Substitutions in a nanobody against an FlxA-like protein

The target is an FlxA-like protein from Oxalobacteraceae: MVSSVLSGSARRMELSVSAQDQISMILKSIKGLRKKVVLLQKQLMEETDPQARVLLSKQIQDLQNTIALLERQIAQIEEAERRRAQMRQQAQLDMAAEHKRREQ

The starting nanobody, numbered sequentially along its chain: EVQLQASGGGLVQAGGSLRLSCAASGSITYVDYMAWYRQSPGKERELVAKSDSGSTSYADSVKGRFTISNDAAKNTVDLQMNSLKPEDTAVYYCNAEVWVRVGGSLGDADVWGQGTQVTVSS

This is the structural model for those sequences.
Amino acid sequence: MVSSVLSGSARRMELSVSAQDQISMILKSIKGLRKKVVLLQKQLMEETDPQARVLLSKQIQDLQNTIALLERQIAQIEEAERRRAQMRQQAQLDMAAEHKRREQ
Amino acid sequence: EVQLQASGGGLVQAGGSLRLSCAASGSITYVDYMAWYRQSPGKERELVAKSDSGSTSYADSVKGRFTISNDAAKNTVDLQMNSLKPEDTAVYYCNAEVWVRVGGSLGDADVWGQGTQVTVSS
Repeated sequence: MVSSVLSGSARRMELSVSAQDQISMILKSIKGLRKKVVLLQKQLMEETDPQARVLLSKQIQDLQNTIALLERQIAQIEEAERRRAQMRQQAQLDMAAEHKRREQ
Repeated sequence: EVQLQASGGGLVQAGGSLRLSCAASGSITYVDYMAWYRQSPGKERELVAKSDSGSTSYADSVKGRFTISNDAAKNTVDLQMNSLKPEDTAVYYCNAEVWVRVGGSLGDADVWGQGTQVTVSS
């Protein structure tokens, strides 16, 4: 990603290309759903018919539930990547320690 | 709070080159896209170049002359401007759509930088 350098050293871990692509696609979906929620919330603010208000409220709730599911998917991808990075770091430390012992 | 800063502007003769840089302050978790805009006096702000998920696009007036790229050493997204013309004279702004983690949720934000003046003399 050309723009990933703007995250700089503030990021806590390096994501694989596959994970970055998955998260990017999910983020685009969340943004689209959040825009639709805002539009429906504006409609609800102006709606006076009780049955129409119930329908709008249910539509908003369904979209918010979907957004929450997508955020959980991102969290799952991030956790899996964190675990893989921790395993790689530990393996590198183990290999460095073994190499140092052989040279003694 | 996330802020962007555009830099690298200046005065250059027609046919010359400049390299603009865009840097961020604050914590960004993910970047959706990044773009360069420009605004000449009396005109509306126009899109110059955009980078989105590894795909780049350019305004017709700058295609073949401008290139957007990363500079990992500086942690900037740059705009290389070659074969500059007087009509390229403008204030150049960088813009990004970013995601920032607050607690357990990711919020999106449209962020802009202060502009940098580019002046191309004939």

Every structure and binding outcome here comes from computational prediction, and none has been measured.

What happens to binding when the nanobody carries tryptophan 99 to leucine? This CDR3 tryptophan rests on target Leu27, Ile30 and Lys31.

Result: Predicted binding deteriorates sharply, and the starting design remains the incumbent, the best so far. The variant has no reliable docking position. Leucine is probably too small to cover the helix surface that the broad ring spans.

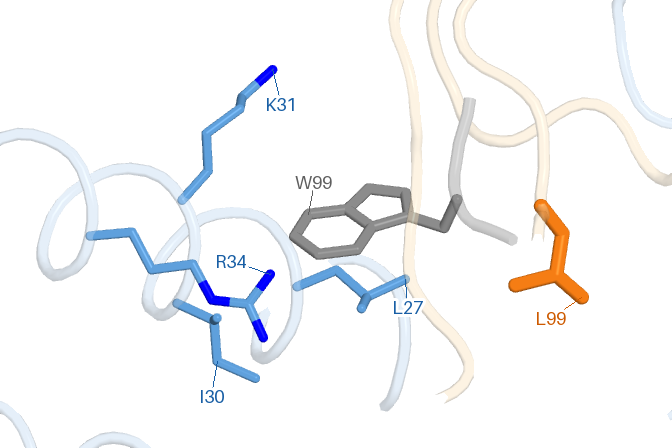
Tryptophan 99 to leucine near target Leu27, Ile30 and Lys31, with the old side chain gray, the new one orange and the target blue. Dashes in these pictures mark polar contacts in a single prediction; the text counts only contacts that most of the models share.

If aspartate 32 to lysine were the only difference from the incumbent, would binding remain the same? This CDR1 aspartate forms salt bridges with target Lys28 and Lys31.

Result: No, it is predicted to fall steeply. The complex becomes uncertain, plausibly because a positive charge now faces the target's lysines.

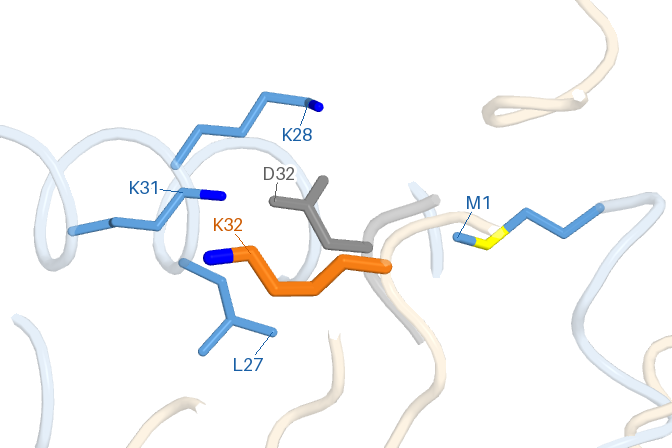
Aspartate 32 to lysine, with target Lys28 and Lys31.

Suppose serine 53 to histidine and arginine 101 to asparagine are introduced together. What happens? Ser53 in CDR2 grazes target Met1, Ser24 and Lys28, while Arg101 in CDR3 pairs with target Glu78.

Result: Binding probably weakens greatly, and no dependable arrangement emerges. Losing the salt bridge may matter, but the two substitutions cannot be judged separately.

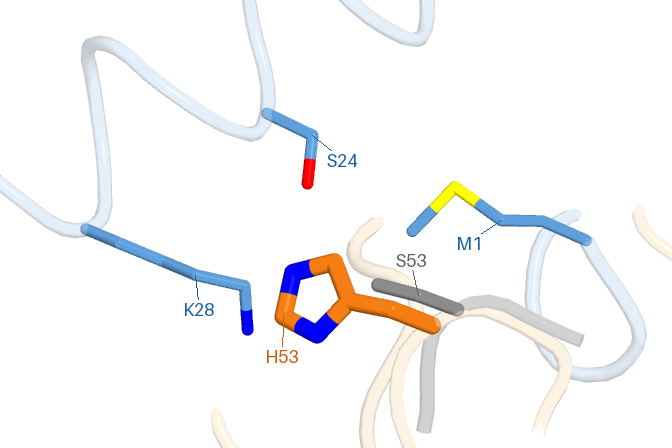
Serine 53 to histidine, with target Met1, Ser24 and Lys28.

Does arginine 101 to proline improve affinity? Here the arginine that bridges to target Glu78 changes alone.

Result: No, predicted affinity drops heavily, leaving the binder's placement unresolved. Proline removes the charge and also constrains the backbone, so either could be responsible.

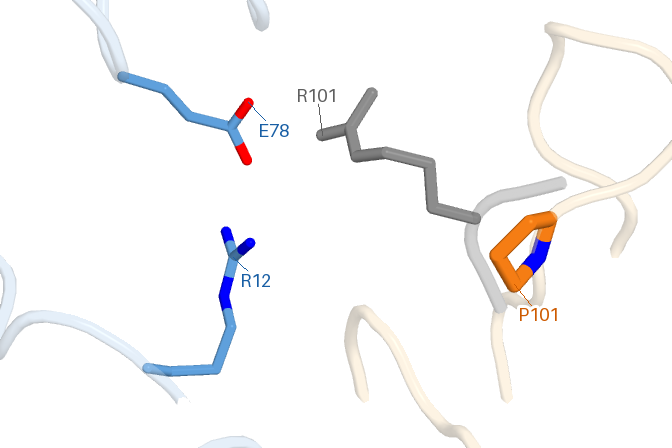
Arginine 101 to proline, with target Arg12 and Glu78.

How does binding respond to serine 53 to phenylalanine? The serine only skims target Met1, Ser24 and Lys28.

Result: Binding probably improves, and this variant becomes the incumbent. The binder shifts, and Phe53 settles against target Ser3 and Val5. Binder Val31 gains a backbone hydrogen bond with target Ser3 and contact with Val5, while Tyr30 reaches target Val2. Binder Ala24 and Ser51 lose their hold on target Leu6 and Val2, respectively. The ring seems to give the target's N-terminal loop a nonpolar surface to lie on.

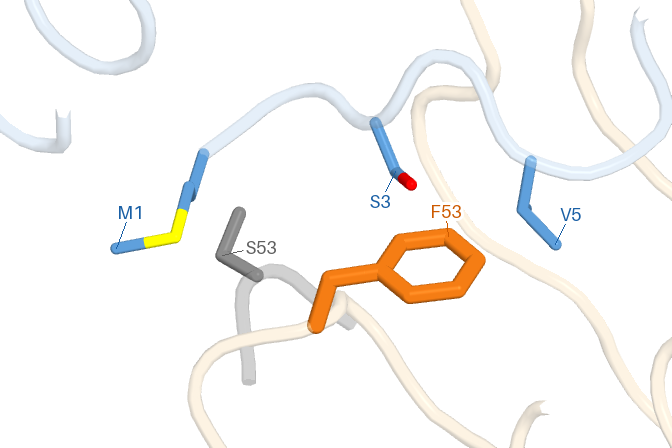
Serine 53 to phenylalanine, with target Met1, Ser3 and Val5.

With isoleucine 28 to phenylalanine as the only difference, would binding hold? This CDR1 isoleucine leans on target Leu6.

Result: No, it is expected to decrease. Phe28 merely brushes target Ser7. Binder Val31 loses its backbone bond to target Ser3 and its contact with Leu6, and Phe53 leaves target Val5. The bulkier ring may push the target's loop out of place.

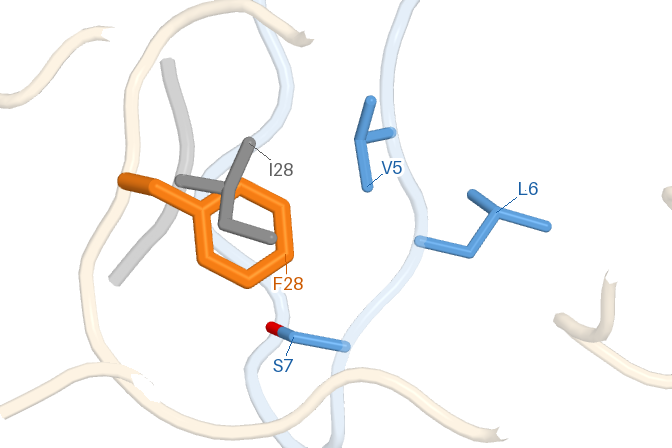
Isoleucine 28 to phenylalanine, with target Val5, Leu6 and Ser7.

Suppose aspartate 32 to tyrosine is introduced. What follows? In the incumbent, the aspartate pairs with target Lys31.

Result: Binding would probably weaken. Tyr32 lies against target Ser24 and Leu27, but the salt bridge is gone. Binder Phe53 trades target Ser3 and Val5 for Lys28, and Val31 also lets go of Val5. Although binder Ala24 regains target Leu6, accommodating the tyrosine appears to loosen the grip on the loop.

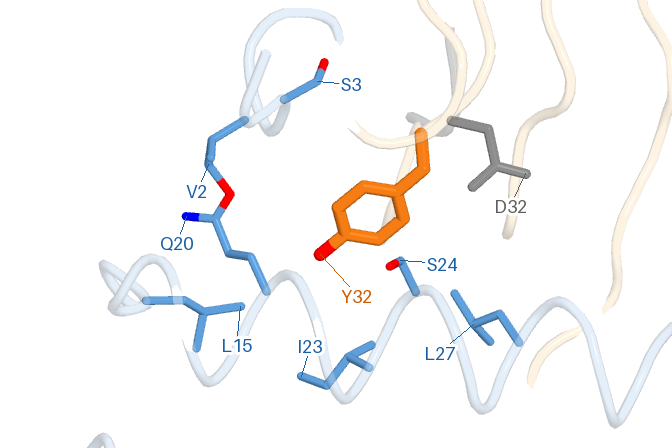
Aspartate 32 to tyrosine, with target Ser24 and Leu27.

Does isoleucine 28 to valine raise affinity? The isoleucine sits against target Leu6.

Result: No, predicted affinity is steady, so the incumbent stays. Val28 keeps that contact and hydrogen-bonds through backbone to target Ser7, while binder Ala24 regains Leu6. Contacts from binder Val31, Asn75 and Asp108 to target Val5, Ser7 and Lys31, respectively, disappear. Gains and losses seem to cancel.

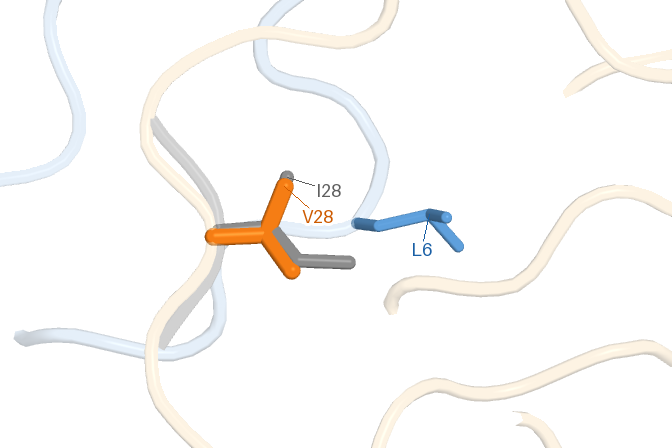
Isoleucine 28 to valine, with target Leu6.

What happens when the binder carries aspartate 32 to glutamine? The aspartate's partner is still target Lys31.

Result: Binding probably improves, making this the incumbent. Gln32 hydrogen-bonds to target Ser24 and lies along Lys28. Binder Glu97 adds packing against target Lys31, though Val31 loses target Val5. A negative charge is evidently dispensable here, and glutamine's longer, flexible polar arm seems to suit the site better.

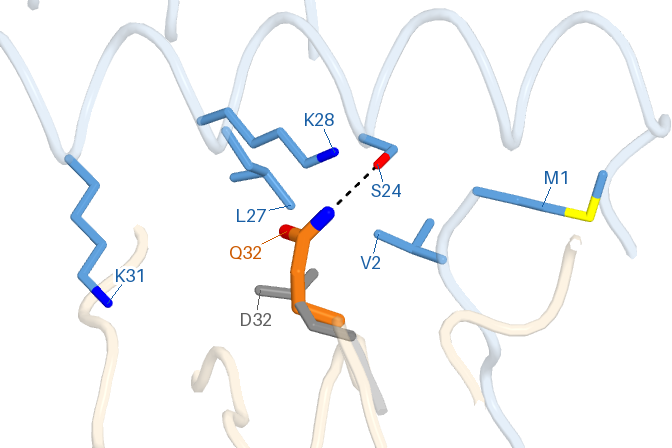
Aspartate 32 to glutamine, with target Ser24, Lys28 and Lys31.

If glutamate 97 to arginine were the sole change, would binding be unaffected? This CDR3 glutamate presses against target Lys31 and forms a salt bridge with it.

Result: No, a large decrease is predicted. The binder docks differently, and Arg97 finds no consistent partner. The charge reversal likely turns attraction into repulsion.

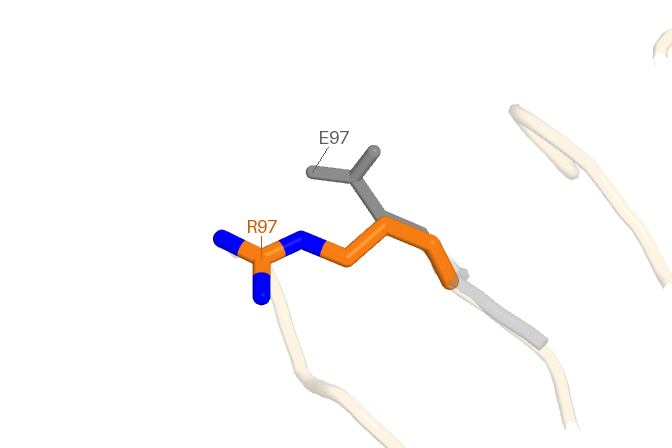
A close-up of glutamate 97 to arginine.

Suppose isoleucine 28 to valine is combined with glycine 107 to isoleucine. What happens? Ile28 now makes a backbone hydrogen bond to target Ser7, and Gly107 in CDR3 lightly touches target Arg34.

Result: Binding would likely improve, and both substitutions join the incumbent. Val28 only grazes target Leu6 and Ser7, Ile107 only grazes Arg34, and binder Gln32 moves its packing from target Lys28 to Ser24. These contacts do not explain the gain. Valine alone was neutral earlier, but in a different background, so credit stays with the pair.

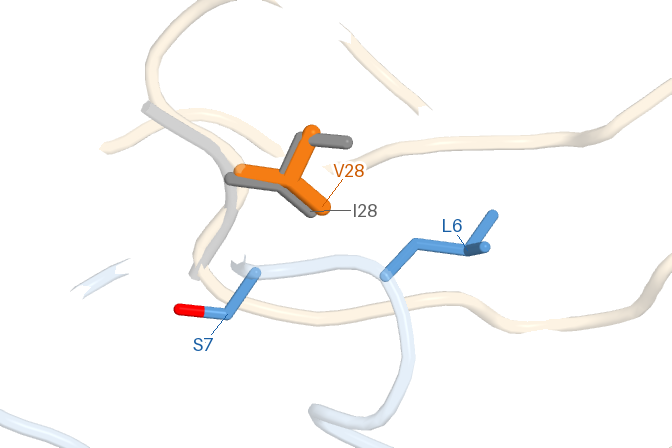
Isoleucine 28 to valine, with target Leu6 and Ser7.

Does tyrosine 30 to arginine improve affinity? This CDR1 tyrosine nestles among target Val2, Leu15, Ile23 and Leu27 and hydrogen-bonds to Glu78.

Result: No, predicted affinity plunges, and no trustworthy complex forms. A charged, flexible side chain is probably a poor substitute for a ring in such greasy surroundings.

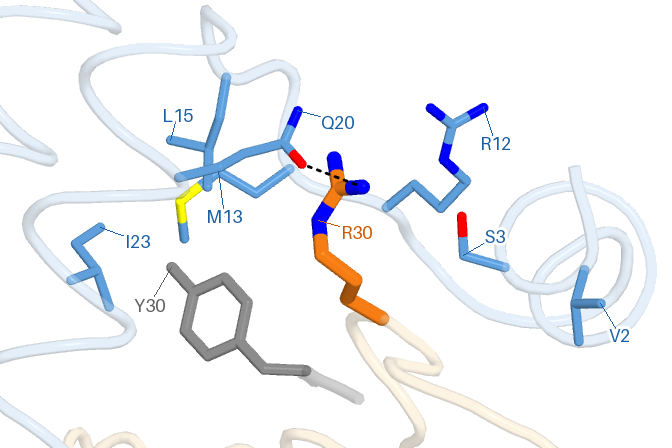
Tyrosine 30 to arginine, with target Val2, Leu15 and Ile23.

What does isoleucine 107 to leucine do to binding? The isoleucine makes only glancing contact with target Arg34.

Result: Binding probably stays level, and Ile107 is kept. Leucine touches the same arginine just as lightly, suggesting that the exact branching matters little.

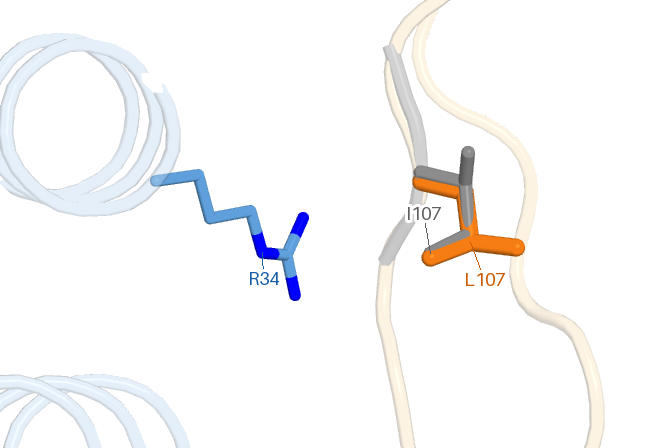
Isoleucine 107 to leucine, with target Arg34.

Would binding remain the same with only glutamine 32 to aspartate? The glutamine contacts target Val2 and Ser24, hydrogen-bonding to the serine's side chain and backbone.

Result: No, it is predicted to decrease. Asp32 just skims target Met1, Val2 and Ser24, and binder Trp99 loses target Ile30. The shorter side chain apparently cannot maintain those hydrogen bonds, in keeping with the earlier preference for glutamine.

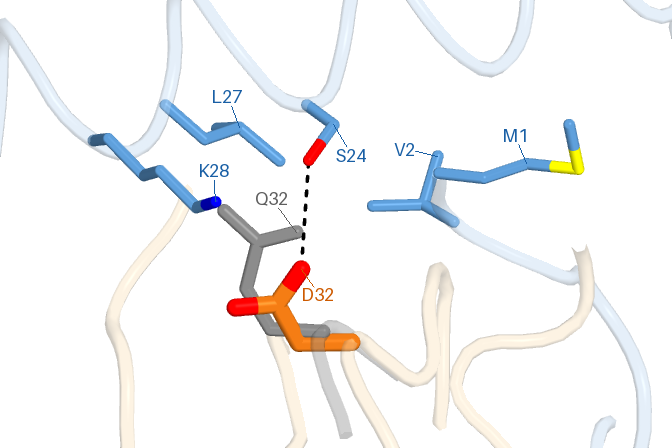
Glutamine 32 to aspartate, with target Val2 and Ser24.

Suppose aspartate 52 to glutamate arrives with glutamate 97 to lysine. How does binding fare? Asp52 in CDR2 brushes target Met1, and Glu97 pairs with target Lys31.

Result: It would probably weaken severely, with no credible docking. Given the result for arginine at 97, charge reversal is the likelier cause, though this step does not isolate it.

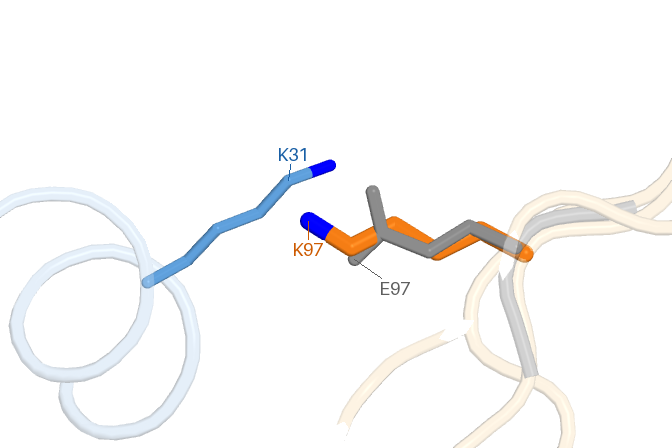
Glutamate 97 to lysine, with target Lys31.

Do tyrosine 30 to arginine and serine 105 to leucine together raise affinity? Tyr30 occupies the nonpolar patch around target Ile23, and Ser105 in CDR3 hydrogen-bonds to target Glu71.

Result: No, computed affinity drops sharply and the binder's position is uncertain. Arg30 did as much alone, so leucine offers no rescue and its own effect is unknown.

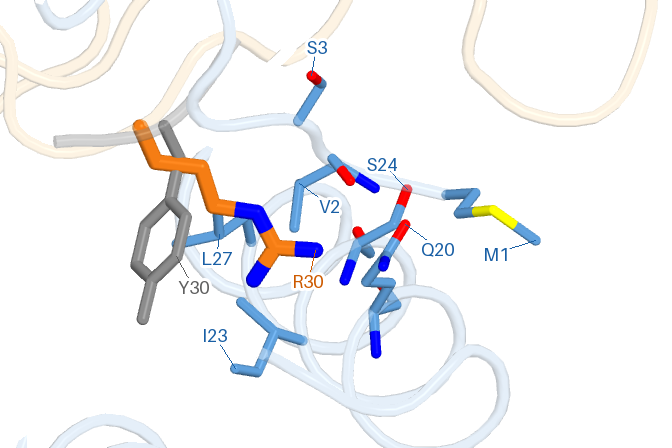
Tyrosine 30 to arginine, with target Val2, Ile23 and Leu27.

What happens when the binder carries glutamine 32 to asparagine and aspartate 108 to leucine? Gln32 hydrogen-bonds to target Ser24, while Asp108 in CDR3 lies against target Lys31 in a salt bridge.

Result: Binding probably deteriorates greatly, and the complex cannot be modelled reliably. One substitution shortens a polar arm and the other removes a charge, so either or both may be to blame.

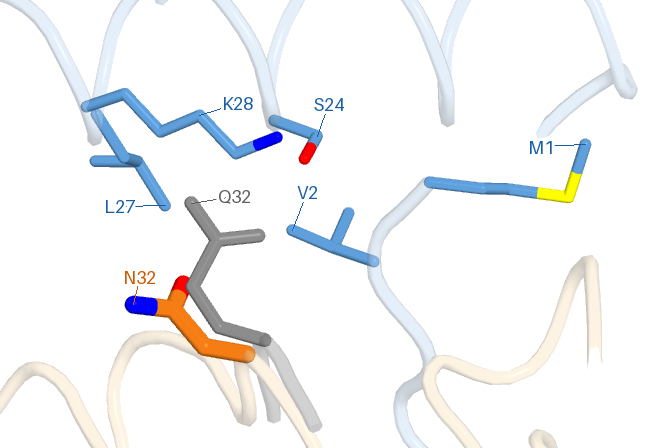
Glutamine 32 to asparagine, with target Val2, Ser24 and Lys28.

If leucine 106 to tyrosine were the only difference, would binding hold? This CDR3 leucine touches target Leu27 and Ile74 and makes a backbone hydrogen bond to Arg34.

Result: Yes, it is predicted to remain about the same, and Leu106 stays. Tyr106 keeps target Arg34 and Ile74 and adds hydrogen bonds with Glu71 and Glu78. It gives up Leu27, however, and binder Ser105 loses its bond to target Glu71, making this look like an even trade.

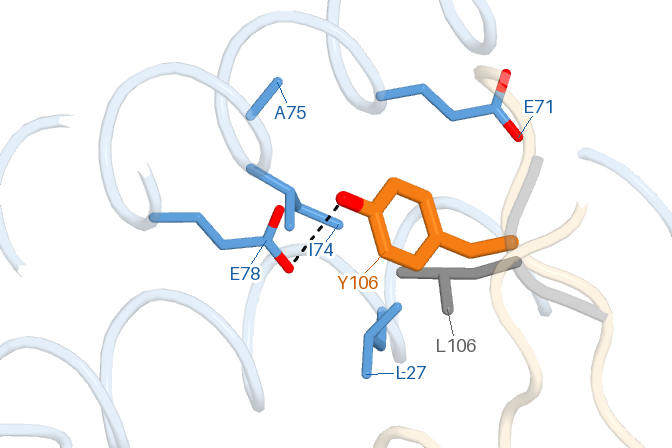
Leucine 106 to tyrosine, with target Leu27, Glu71, Ile74 and Glu78.

Suppose glycine 54 to glutamine is introduced. What happens to binding? This CDR2 glycine scarcely reaches target Met1.

Result: Probably little change at all, and the incumbent stands. Gln54 only brushes target Asp21, so the position appears peripheral.

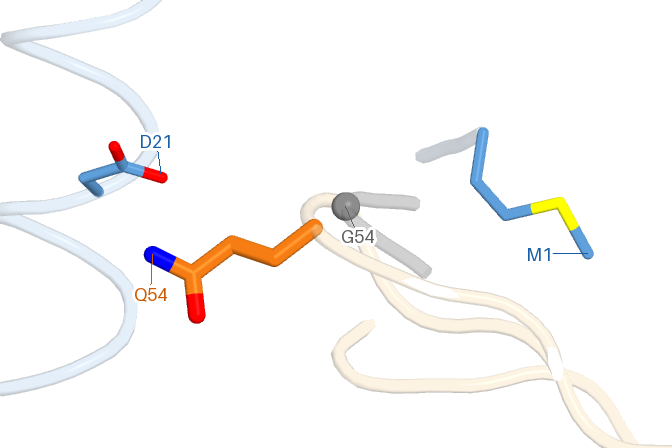
Glycine 54 to glutamine, with target Met1 and Asp21.

The best design overall carries isoleucine 28 to valine, aspartate 32 to glutamine, serine 53 to phenylalanine and glycine 107 to isoleucine. Its modelled interface is confident, and it is predicted to bind far better than the start.

Its sequence is: EVQLQASGGGLVQAGGSLRLSCAASGSVTYVQYMAWYRQSPGKERELVAKSDFGSTSYADSVKGRFTISNDAAKNTVDLQMNSLKPEDTAVYYCNAEVWVRVGGSLIDADVWGQGTQVTVSS

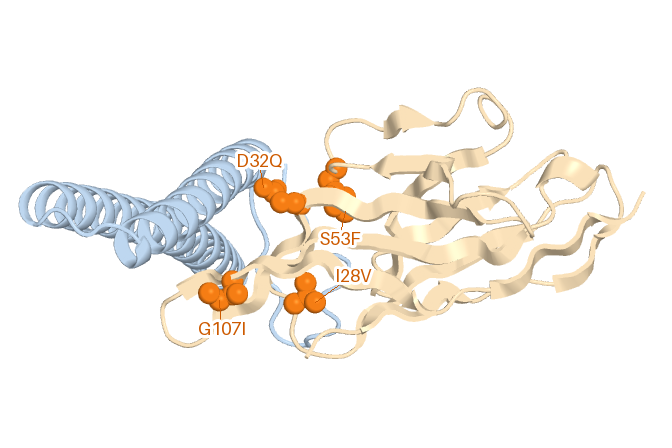
The final complex, with the target pale blue, the binder pale orange and the substituted side chains as orange spheres.

The predictions favor aromatic rings at three binder positions: Tyr30 among target Val2, Leu15, Ile23 and Leu27, Trp99 across target Leu27, Ile30 and Lys31, and Phe53 against the target's N-terminal loop. Around these they favor matched polar groups, with Gln32 reaching target Ser24, Glu97 facing target Lys31 and Arg101 facing target Glu78. Binder Asp108 also pairs with Lys31, although it is never tested alone.

There is some freedom for isoleucine or valine at binder position 28, leucine or tyrosine at 106, isoleucine or leucine at 107, and glycine or glutamine at 54. The predictions argue against positive charges at 30, 32 and 97, bulky rings at 28 and 32, leucine at 99 and proline at 101.